Tuning a minibinder against a DUF4411 family protein

The target was a DUF4411 family protein, or possibly one domain of it. Its binding site spanned helices and neighboring loops, mixing hydrophobic side chains with polar and charged ones.

Target sequence: MAKKIYCIDTSALIAAWYERYKPNRFPKLWDQLDQLVTDGRLVSSTLVLRECNKQRSEELHGWLKPREAMFISPDEAVQLQVDHIVNTYTGLVSAGKQKFQADPFVIALAKVNSYTVITEETGIGSLGKIPGVCNHMKVECINLMQLIDEEDWVLG

Starting minibinder, 90 residues long: MSDKERVKEFQKKVREIVKSSKTPKEAMDRLIEYASQGVMQGLAYPLAELSENSEEILEKVLKELVKIPDDLTVKEMIREVNKIYRKYKQ

The two are predicted to dock like this:
Amino acid sequence: MAKKIYCIDTSALIAAWYERYKPNRFPKLWDQLDQLVTDGRLVSSTLVLRECNKQRSEELHGWLKPREAMFISPDEAVQLQVDHIVNTYTGLVSAGKQKFQADPFVIALAKVNSYTVITEETGIGSLGKIPGVCNHMKVECINLMQLIDEEDWVLG
Amino acid sequence: MSDKERVKEFQKKVREIVKSSKTPKEAMDRLIEYASQGVMQGLAYPLAELSENSEEILEKVLKELVKIPDDLTVKEMIREVNKIYRKYKQ
Repeated sequence: MAKKIYCIDTSALIAAWYERYKPNRFPKLWDQLDQLVTDGRLVSSTLVLRECNKQRSEELHGWLKPREAMFISPDEAVQLQVDHIVNTYTGLVSAGKQKFQADPFVIALAKVNSYTVITEETGIGSLGKIPGVCNHMKVECINLMQLIDEEDWVLG
Repeated sequence: MSDKERVKEFQKKVREIVKSSKTPKEAMDRLIEYASQGVMQGLAYPLAELSENSEEILEKVLKELVKIPDDLTVKEMIREVNKIYRKYKQ
């Protein structure tokens, strides 16, 4: 059985780095995430990198920069899937002036390639949230605690 | 709205935006905004990448965009835009 490949969203990266799994308190988690990146088992969309660079994430940027290869540009299949997602799940992306929300690209990348989404968003019952859209589309969606369980990591 | 009707509406808007814009950069900004409103959001990424080109290249990009036929499926339209993207990508 092939090992899972994970597609991580902006919320998971930001929450892990600055809130729930700060590297100075959970260095082993970040070592394991680094191993997943090295193994080609942790990826995301270039739109996630773009979002992380725009938010107050200079410290996180230092971790991401040597690992930029983990970020995949949307190909035609992913672009088509993004179009489907935003026209089907109209509550997922805010209307108005905000451009390039990464959420539909994360889900699309995962759907097209059978990746497991990692998000710290909640709301499996909401079609306005990543977990709810993933559930409806039958895309596996987990949080960081569930990743630790899935990979059977012992961090302390 | 059907797949082909969405493309026809999008291409009509492309031609209107290009005709009514004062500069190639203005036209590209308006195209990205229109695509981002959900009509053809898969195209917002390649259009945004294309918009980083010089005004001279953007004039050529817009010429090619307006020539795309309007009787395509969404998949075919995405393919045509990505051909243009690959042509002018740096």

All structures and binding effects described here were computed, and none was measured. The starting binder met the target mainly through its third and fifth helices. Each design mutated the reference, meaning the best binder so far, and was compared with it.

Design 1 changed glutamine 41 to alanine in the binder's third helix, and predicted affinity rose sharply. Glutamine had rested against target Val82 and Val86, while alanine kept only Val86. Next door, the backbone of binder Gly42 gained a hydrogen bond to target Gln79. Removing a polar amide from a hydrophobic surface probably helped. This design became the reference.

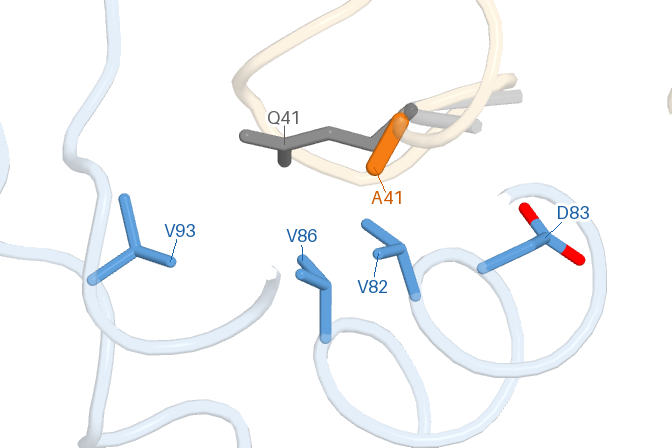
Glutamine 41 to alanine beside target Val82, Asp83, Val86 and Val93, with the old side chain gray, the new one orange and target residues blue. Dashes in these pictures mark polar contacts in a single prediction; the text counts only contacts that most of the models share.

Design 2 combined aspartate 29 to glutamate, alanine 41 to glycine and serine 54 to proline. Predicted affinity fell. Position 29 lost its salt bridge to target Lys99, and glycine only grazed target Val86, where alanine had packed. Position 54 made no lasting contact in either form. The individual effects could not be separated.

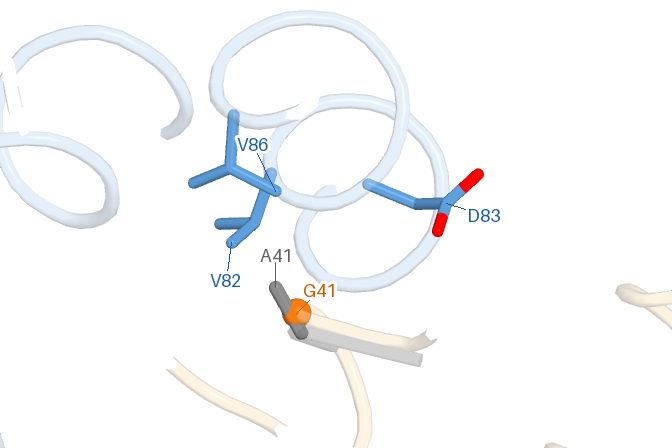
Alanine 41 to glycine, with target Val82, Asp83 and Val86.

Design 3, with aspartate 29 to leucine, arginine 79 to lysine and asparagine 82 to aspartate, was expected to be a much weaker binder. Salt bridges to target Lys99 and Glu76 disappeared, as did the hydrogen bonds from binder positions 82 and 42 to target Gln79. Even lysine, which preserves the charge, did not reproduce arginine's pairing with Glu76.

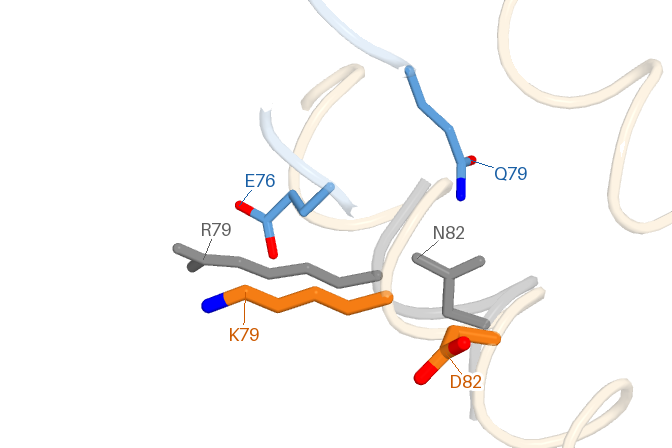
Arginine 79 to lysine and asparagine 82 to aspartate, with target Glu76 and Gln79.

Design 4 changed arginine 6 to glutamine, alanine 41 to glutamine and tyrosine 45 to methionine. Predicted affinity decreased greatly. At position 6, a salt bridge to target Asp83 became a hydrogen bond. Methionine reached target Thr46 and Arg50 but gave up tyrosine's contacts with Ser73 and Phe105. Restoring the amide at position 41 probably added to the cost.

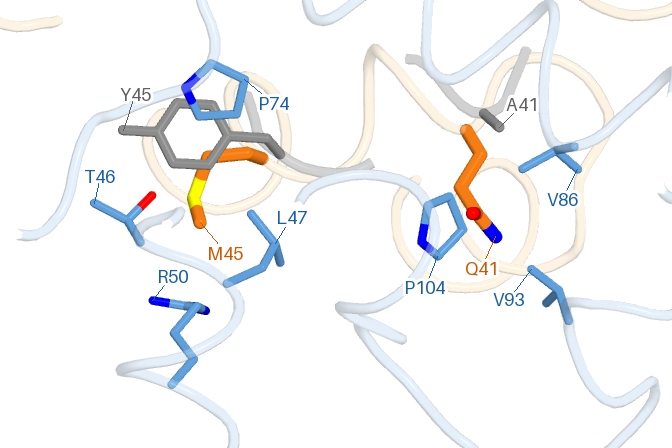
Tyrosine 45 to methionine and alanine 41 to glutamine, with target Thr46, Leu47, Arg50, Pro74 and Val86.

In design 5, alanine 41 to asparagine alone was predicted to be strongly deleterious. The residue still touched target Val86 and added a backbone hydrogen bond with Asp83, while binder Tyr45 lost its packing against target Ser73. An amide sheds water when it enters a nonpolar patch, and the new bond apparently did not repay that cost.

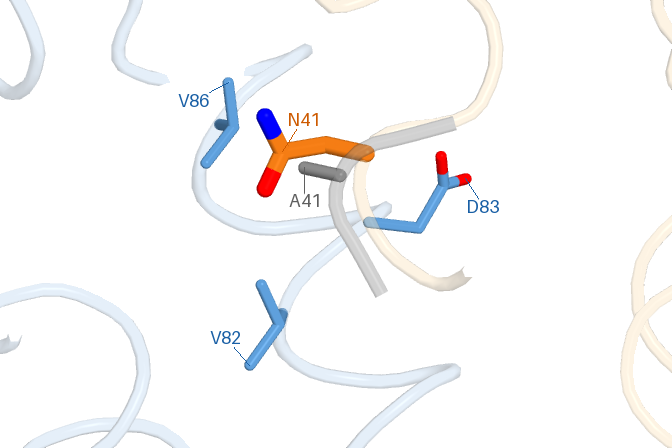
Alanine 41 to asparagine, with target Val82, Asp83 and Val86.

Design 6 carried serine 36 to glutamine, glycine 38 to tyrosine and asparagine 82 to serine, and was expected to be a weaker binder. Tyrosine added packing against target Val86 and Thr90. However, position 36 left target Phe100, and position 82 moved its hydrogen bond from target Gln79 to Glu76. These shifts may have outweighed the added packing.

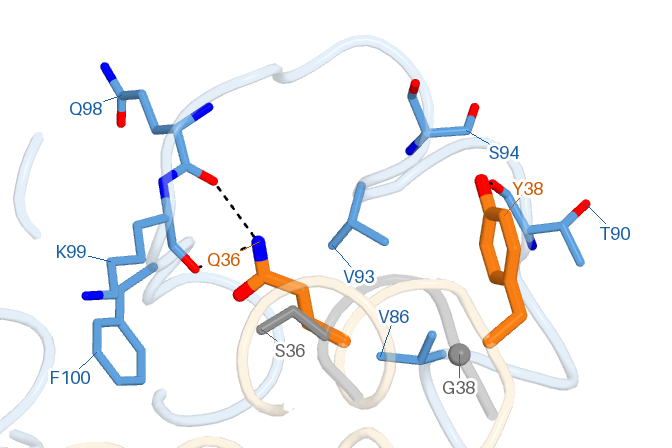
Glycine 38 to tyrosine and serine 36 to glutamine, with target Val86, Thr90, Gln98, Lys99 and Phe100.

Design 7 changed tyrosine 45 to leucine, alanine 48 to glutamate and asparagine 82 to histidine. Predicted affinity fell steeply. Glutamate gained a salt bridge to target Arg50, and histidine kept the hydrogen bond to target Gln79. Leucine, though, lost tyrosine's hold on target Ser73, and binder Arg79 lost its salt bridge to target Glu76. Either loss could have contributed.

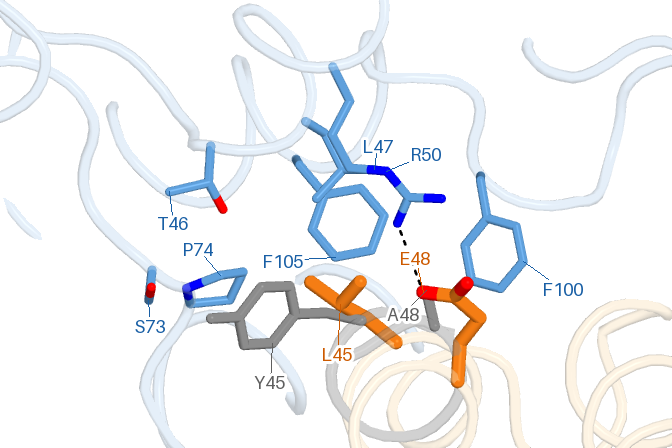
Tyrosine 45 to leucine and alanine 48 to glutamate, with target Leu47, Arg50, Ser73, Pro74, Phe100 and Phe105.

Design 8 combined serine 36 to glutamate, proline 46 to tyrosine and isoleucine 78 to asparagine, and predicted affinity decreased sharply. In the reference, Ser36 had engaged target Lys99 and Phe100, Pro46 had brushed Gln79, and Ile78 had covered Gln79 and Leu80. The mutant could not be placed reliably on the target, so no new contacts could explain the result.

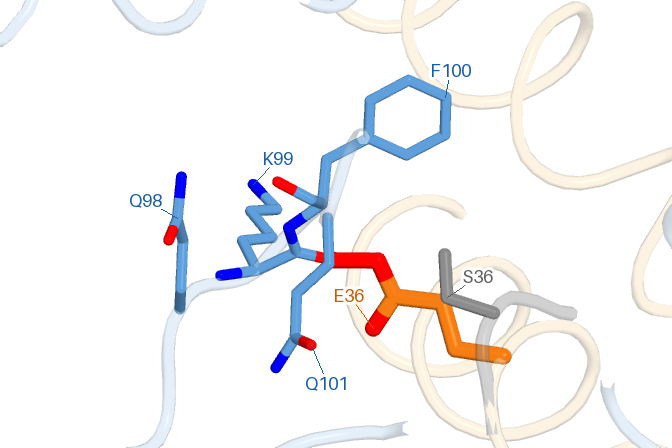
Serine 36 to glutamate, with target Gln98, Lys99, Phe100 and Gln101.

Design 9 introduced alanine 35 to histidine, alanine 41 to glutamine and lysine 67 to glutamate. It was expected to be a far weaker binder. Positions 35 and 67 had no stable target contact before or after. Glutamine contacted target Asp83 and Val86 as asparagine had, and binder Gly42 lost its bond to target Gln79. The amide at position 41 was again the likeliest cause.

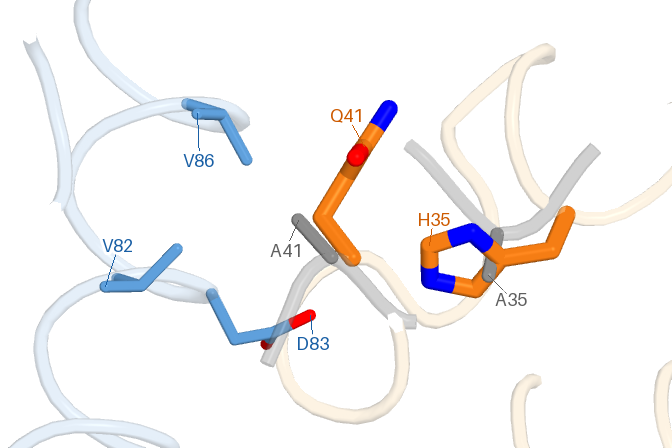
Alanine 41 to glutamine and alanine 35 to histidine, with target Val82, Asp83 and Val86.

In design 10, arginine 6 to alanine, glutamate 52 to arginine and arginine 79 to glutamate were together predicted to be neutral. Salt bridges to target Asp83 and Glu76 vanished, position 52 stopped brushing target Arg50, and the new glutamate faced the like charge of Glu76. Fresh packing of binder Ile78 and Asn82 against Glu76 may have compensated, but the contacts did not fully explain this tolerance. The reference stayed the same.

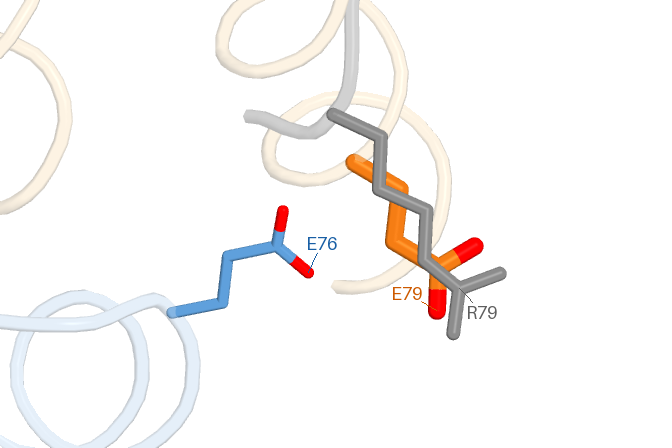
Arginine 79 to glutamate, with target Glu76.

Design 11 changed only tyrosine 45 to valine, and predicted affinity decreased. Valine retained target Leu47, Pro74 and Phe105 but lost both packing and hydrogen bonding with Ser73. Binder Gly42 also released target Gln79. A short hydrophobic side chain seemed able to do only part of the polar ring's job.

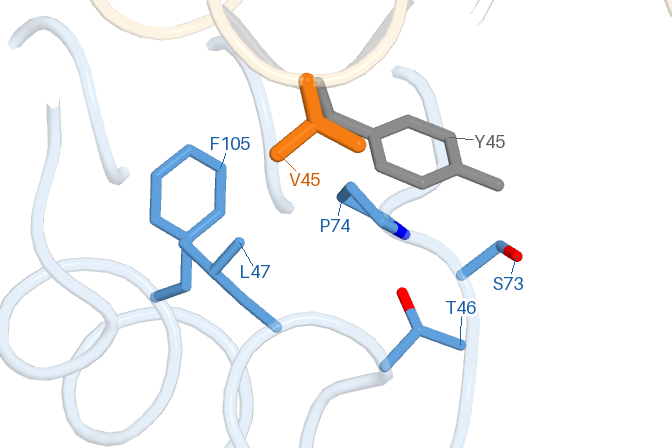
Tyrosine 45 to valine, with target Leu47, Ser73, Pro74 and Phe105.

Design 12, isoleucine 78 to leucine in the fifth helix, was predicted to be deleterious. Both isomers lay against target Gln79 and Leu80, but the bond from binder Gly42 to Gln79 was lost. Moving the side chain's branch point may have altered the fit around that glutamine.

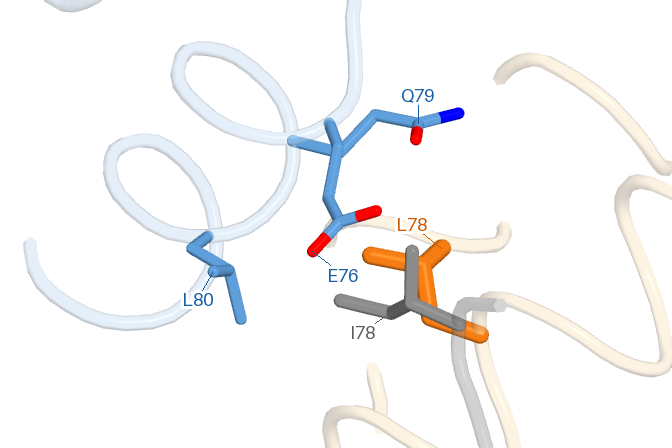
Isoleucine 78 to leucine, with target Glu76, Gln79 and Leu80.

Design 13 changed aspartate 3 to glutamate, leaving predicted affinity essentially unchanged. Neither residue made a persistent target contact from this spot in the first helix, and the charge was conserved. The mutation was not kept.

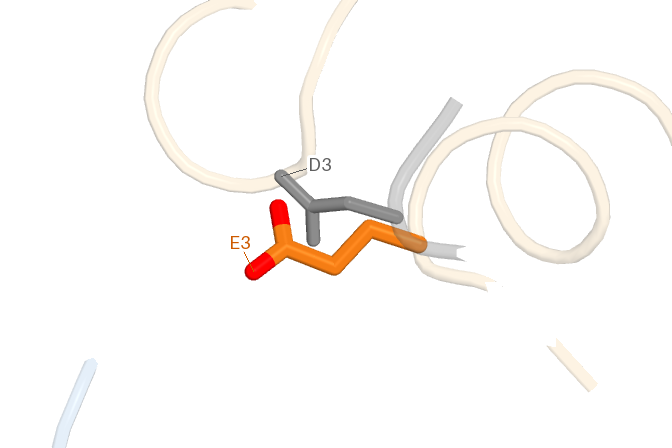
Aspartate 3 to glutamate, with no target residue near enough to draw.

Design 14 combined alanine 41 to methionine, alanine 44 to leucine and tyrosine 45 to histidine. Predicted affinity increased. Where alanine had touched only target Val86, methionine also reached Val82, Val93, Gln101, Pro104 and Phe105. Position 44 shifted from target Phe100 to Leu47 and Phe105, while histidine kept Leu47, Ser73 and Pro74 but lost Phe105 and the Ser73 hydrogen bond. No single mutation could be credited, although methionine's fit suggested that polarity, more than size, had been the amides' problem. All three mutations entered the new reference.

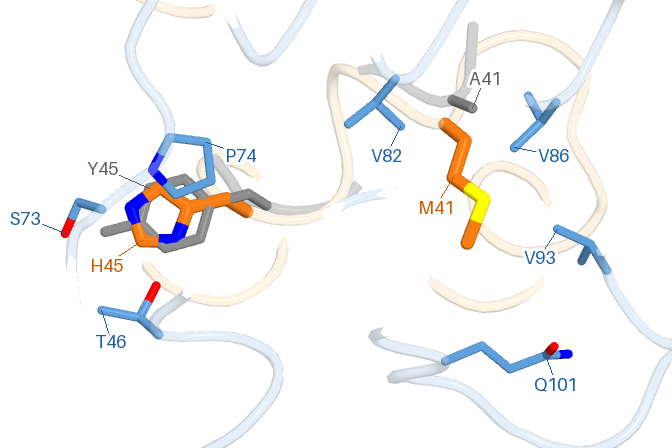
Tyrosine 45 to histidine and alanine 41 to methionine, with target Ser73, Pro74, Val82, Val86, Val93 and Gln101.

Design 15 changed isoleucine 32 to glutamate, glutamate 33 to aspartate and arginine 79 to phenylalanine. Predicted affinity fell markedly. Position 32 traded packing against target Lys99 for a salt bridge to Arg50, but binder Glu49 and Glu52 lost theirs to that same arginine, perhaps through competition. Phenylalanine merely skimmed target Glu76 and could not pair with its charge. Position 33 remained without a stable contact.

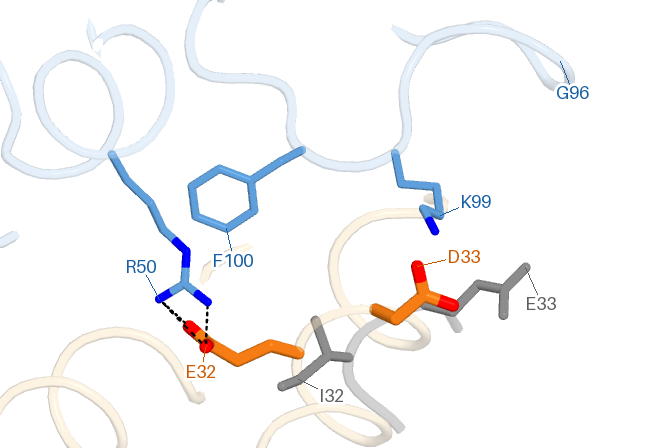
Isoleucine 32 to glutamate and glutamate 33 to aspartate, with target Arg50, Gly96, Lys99 and Phe100.

Design 16, asparagine 82 to glycine, was expected to be a much weaker binder. The hydrogen bond to target Gln79 went with the side chain, and binder Arg6, Met41 and Leu44 each lost some packing. Glycine also tends to destabilize helices, so both the missing bond and a looser fifth helix were plausible causes.

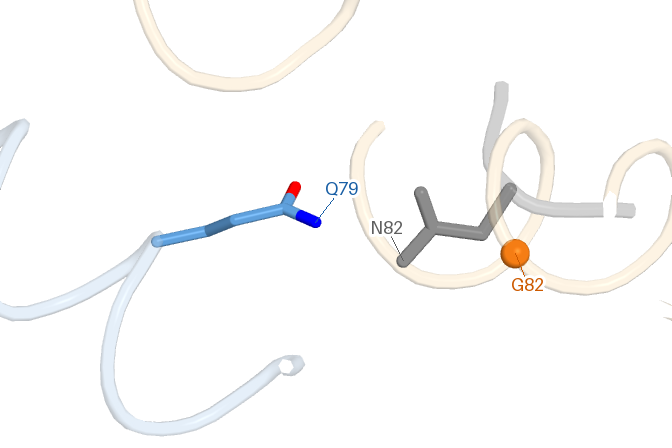
Asparagine 82 to glycine, with target Gln79.

In design 17, methionine 41 to glycine, leucine 44 to isoleucine and alanine 48 to leucine were jointly predicted to be neutral. Methionine's broad packing vanished, but the binder backbone at positions 41 and 42 gained hydrogen bonds to target Asp83. Isoleucine met target Phe100 and Phe105, leucine kept Phe100, and binder His45 formed a hydrogen bond to target Ser73. This arrangement may have offset the loss, but it was not carried forward.

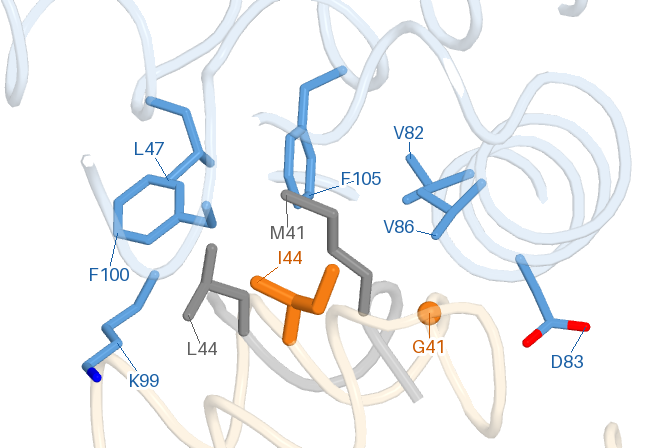
Methionine 41 to glycine and leucine 44 to isoleucine, with target Leu47, Val82, Asp83, Val86, Phe100 and Phe105.

The best overall was design 14, which differed from the start by Met41, Leu44 and His45. Its interface was modelled with confidence, and it was expected to be a far stronger binder than the starting design.

Final sequence: MSDKERVKEFQKKVREIVKSSKTPKEAMDRLIEYASQGVMMGLLHPLAELSENSEEILEKVLKELVKIPDDLTVKEMIREVNKIYRKYKQ

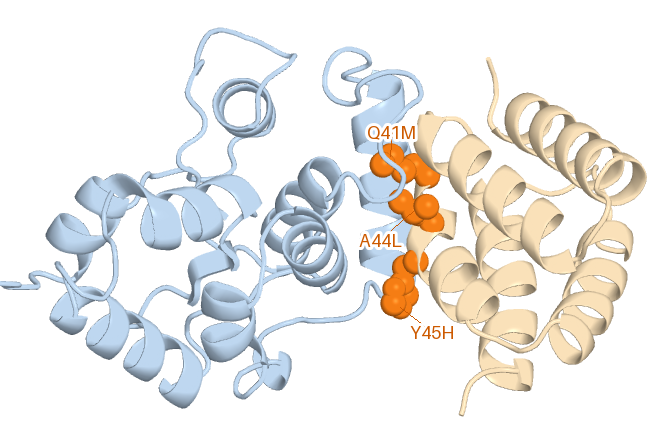
The final complex, with the target pale blue, the binder pale orange and side chains that differ from the start as orange spheres.

The predictions favored a third helix that presented nonpolar side chains at positions 41, 44 and 48 to the target surface around Leu47, Val86, Phe100 and Phe105. Binder position 41 suited alanine, or methionine alongside Leu44 and His45, while glycine appeared tolerable only in some company. Position 45 seemed to prefer a polar ring, tyrosine or histidine, able to reach target Ser73.

On the fifth helix, the predictions favored Ile78 against target Gln79 and Leu80, with Asn82 hydrogen bonding to Gln79. Salt bridges to target Arg50, Glu76 and Asp83 completed the interface, although those from binder Arg6 and Arg79 were dispensable in one combination. The clearest things to avoid in the binder were an amide at position 41, valine at 45, leucine at 78 and glycine at 82.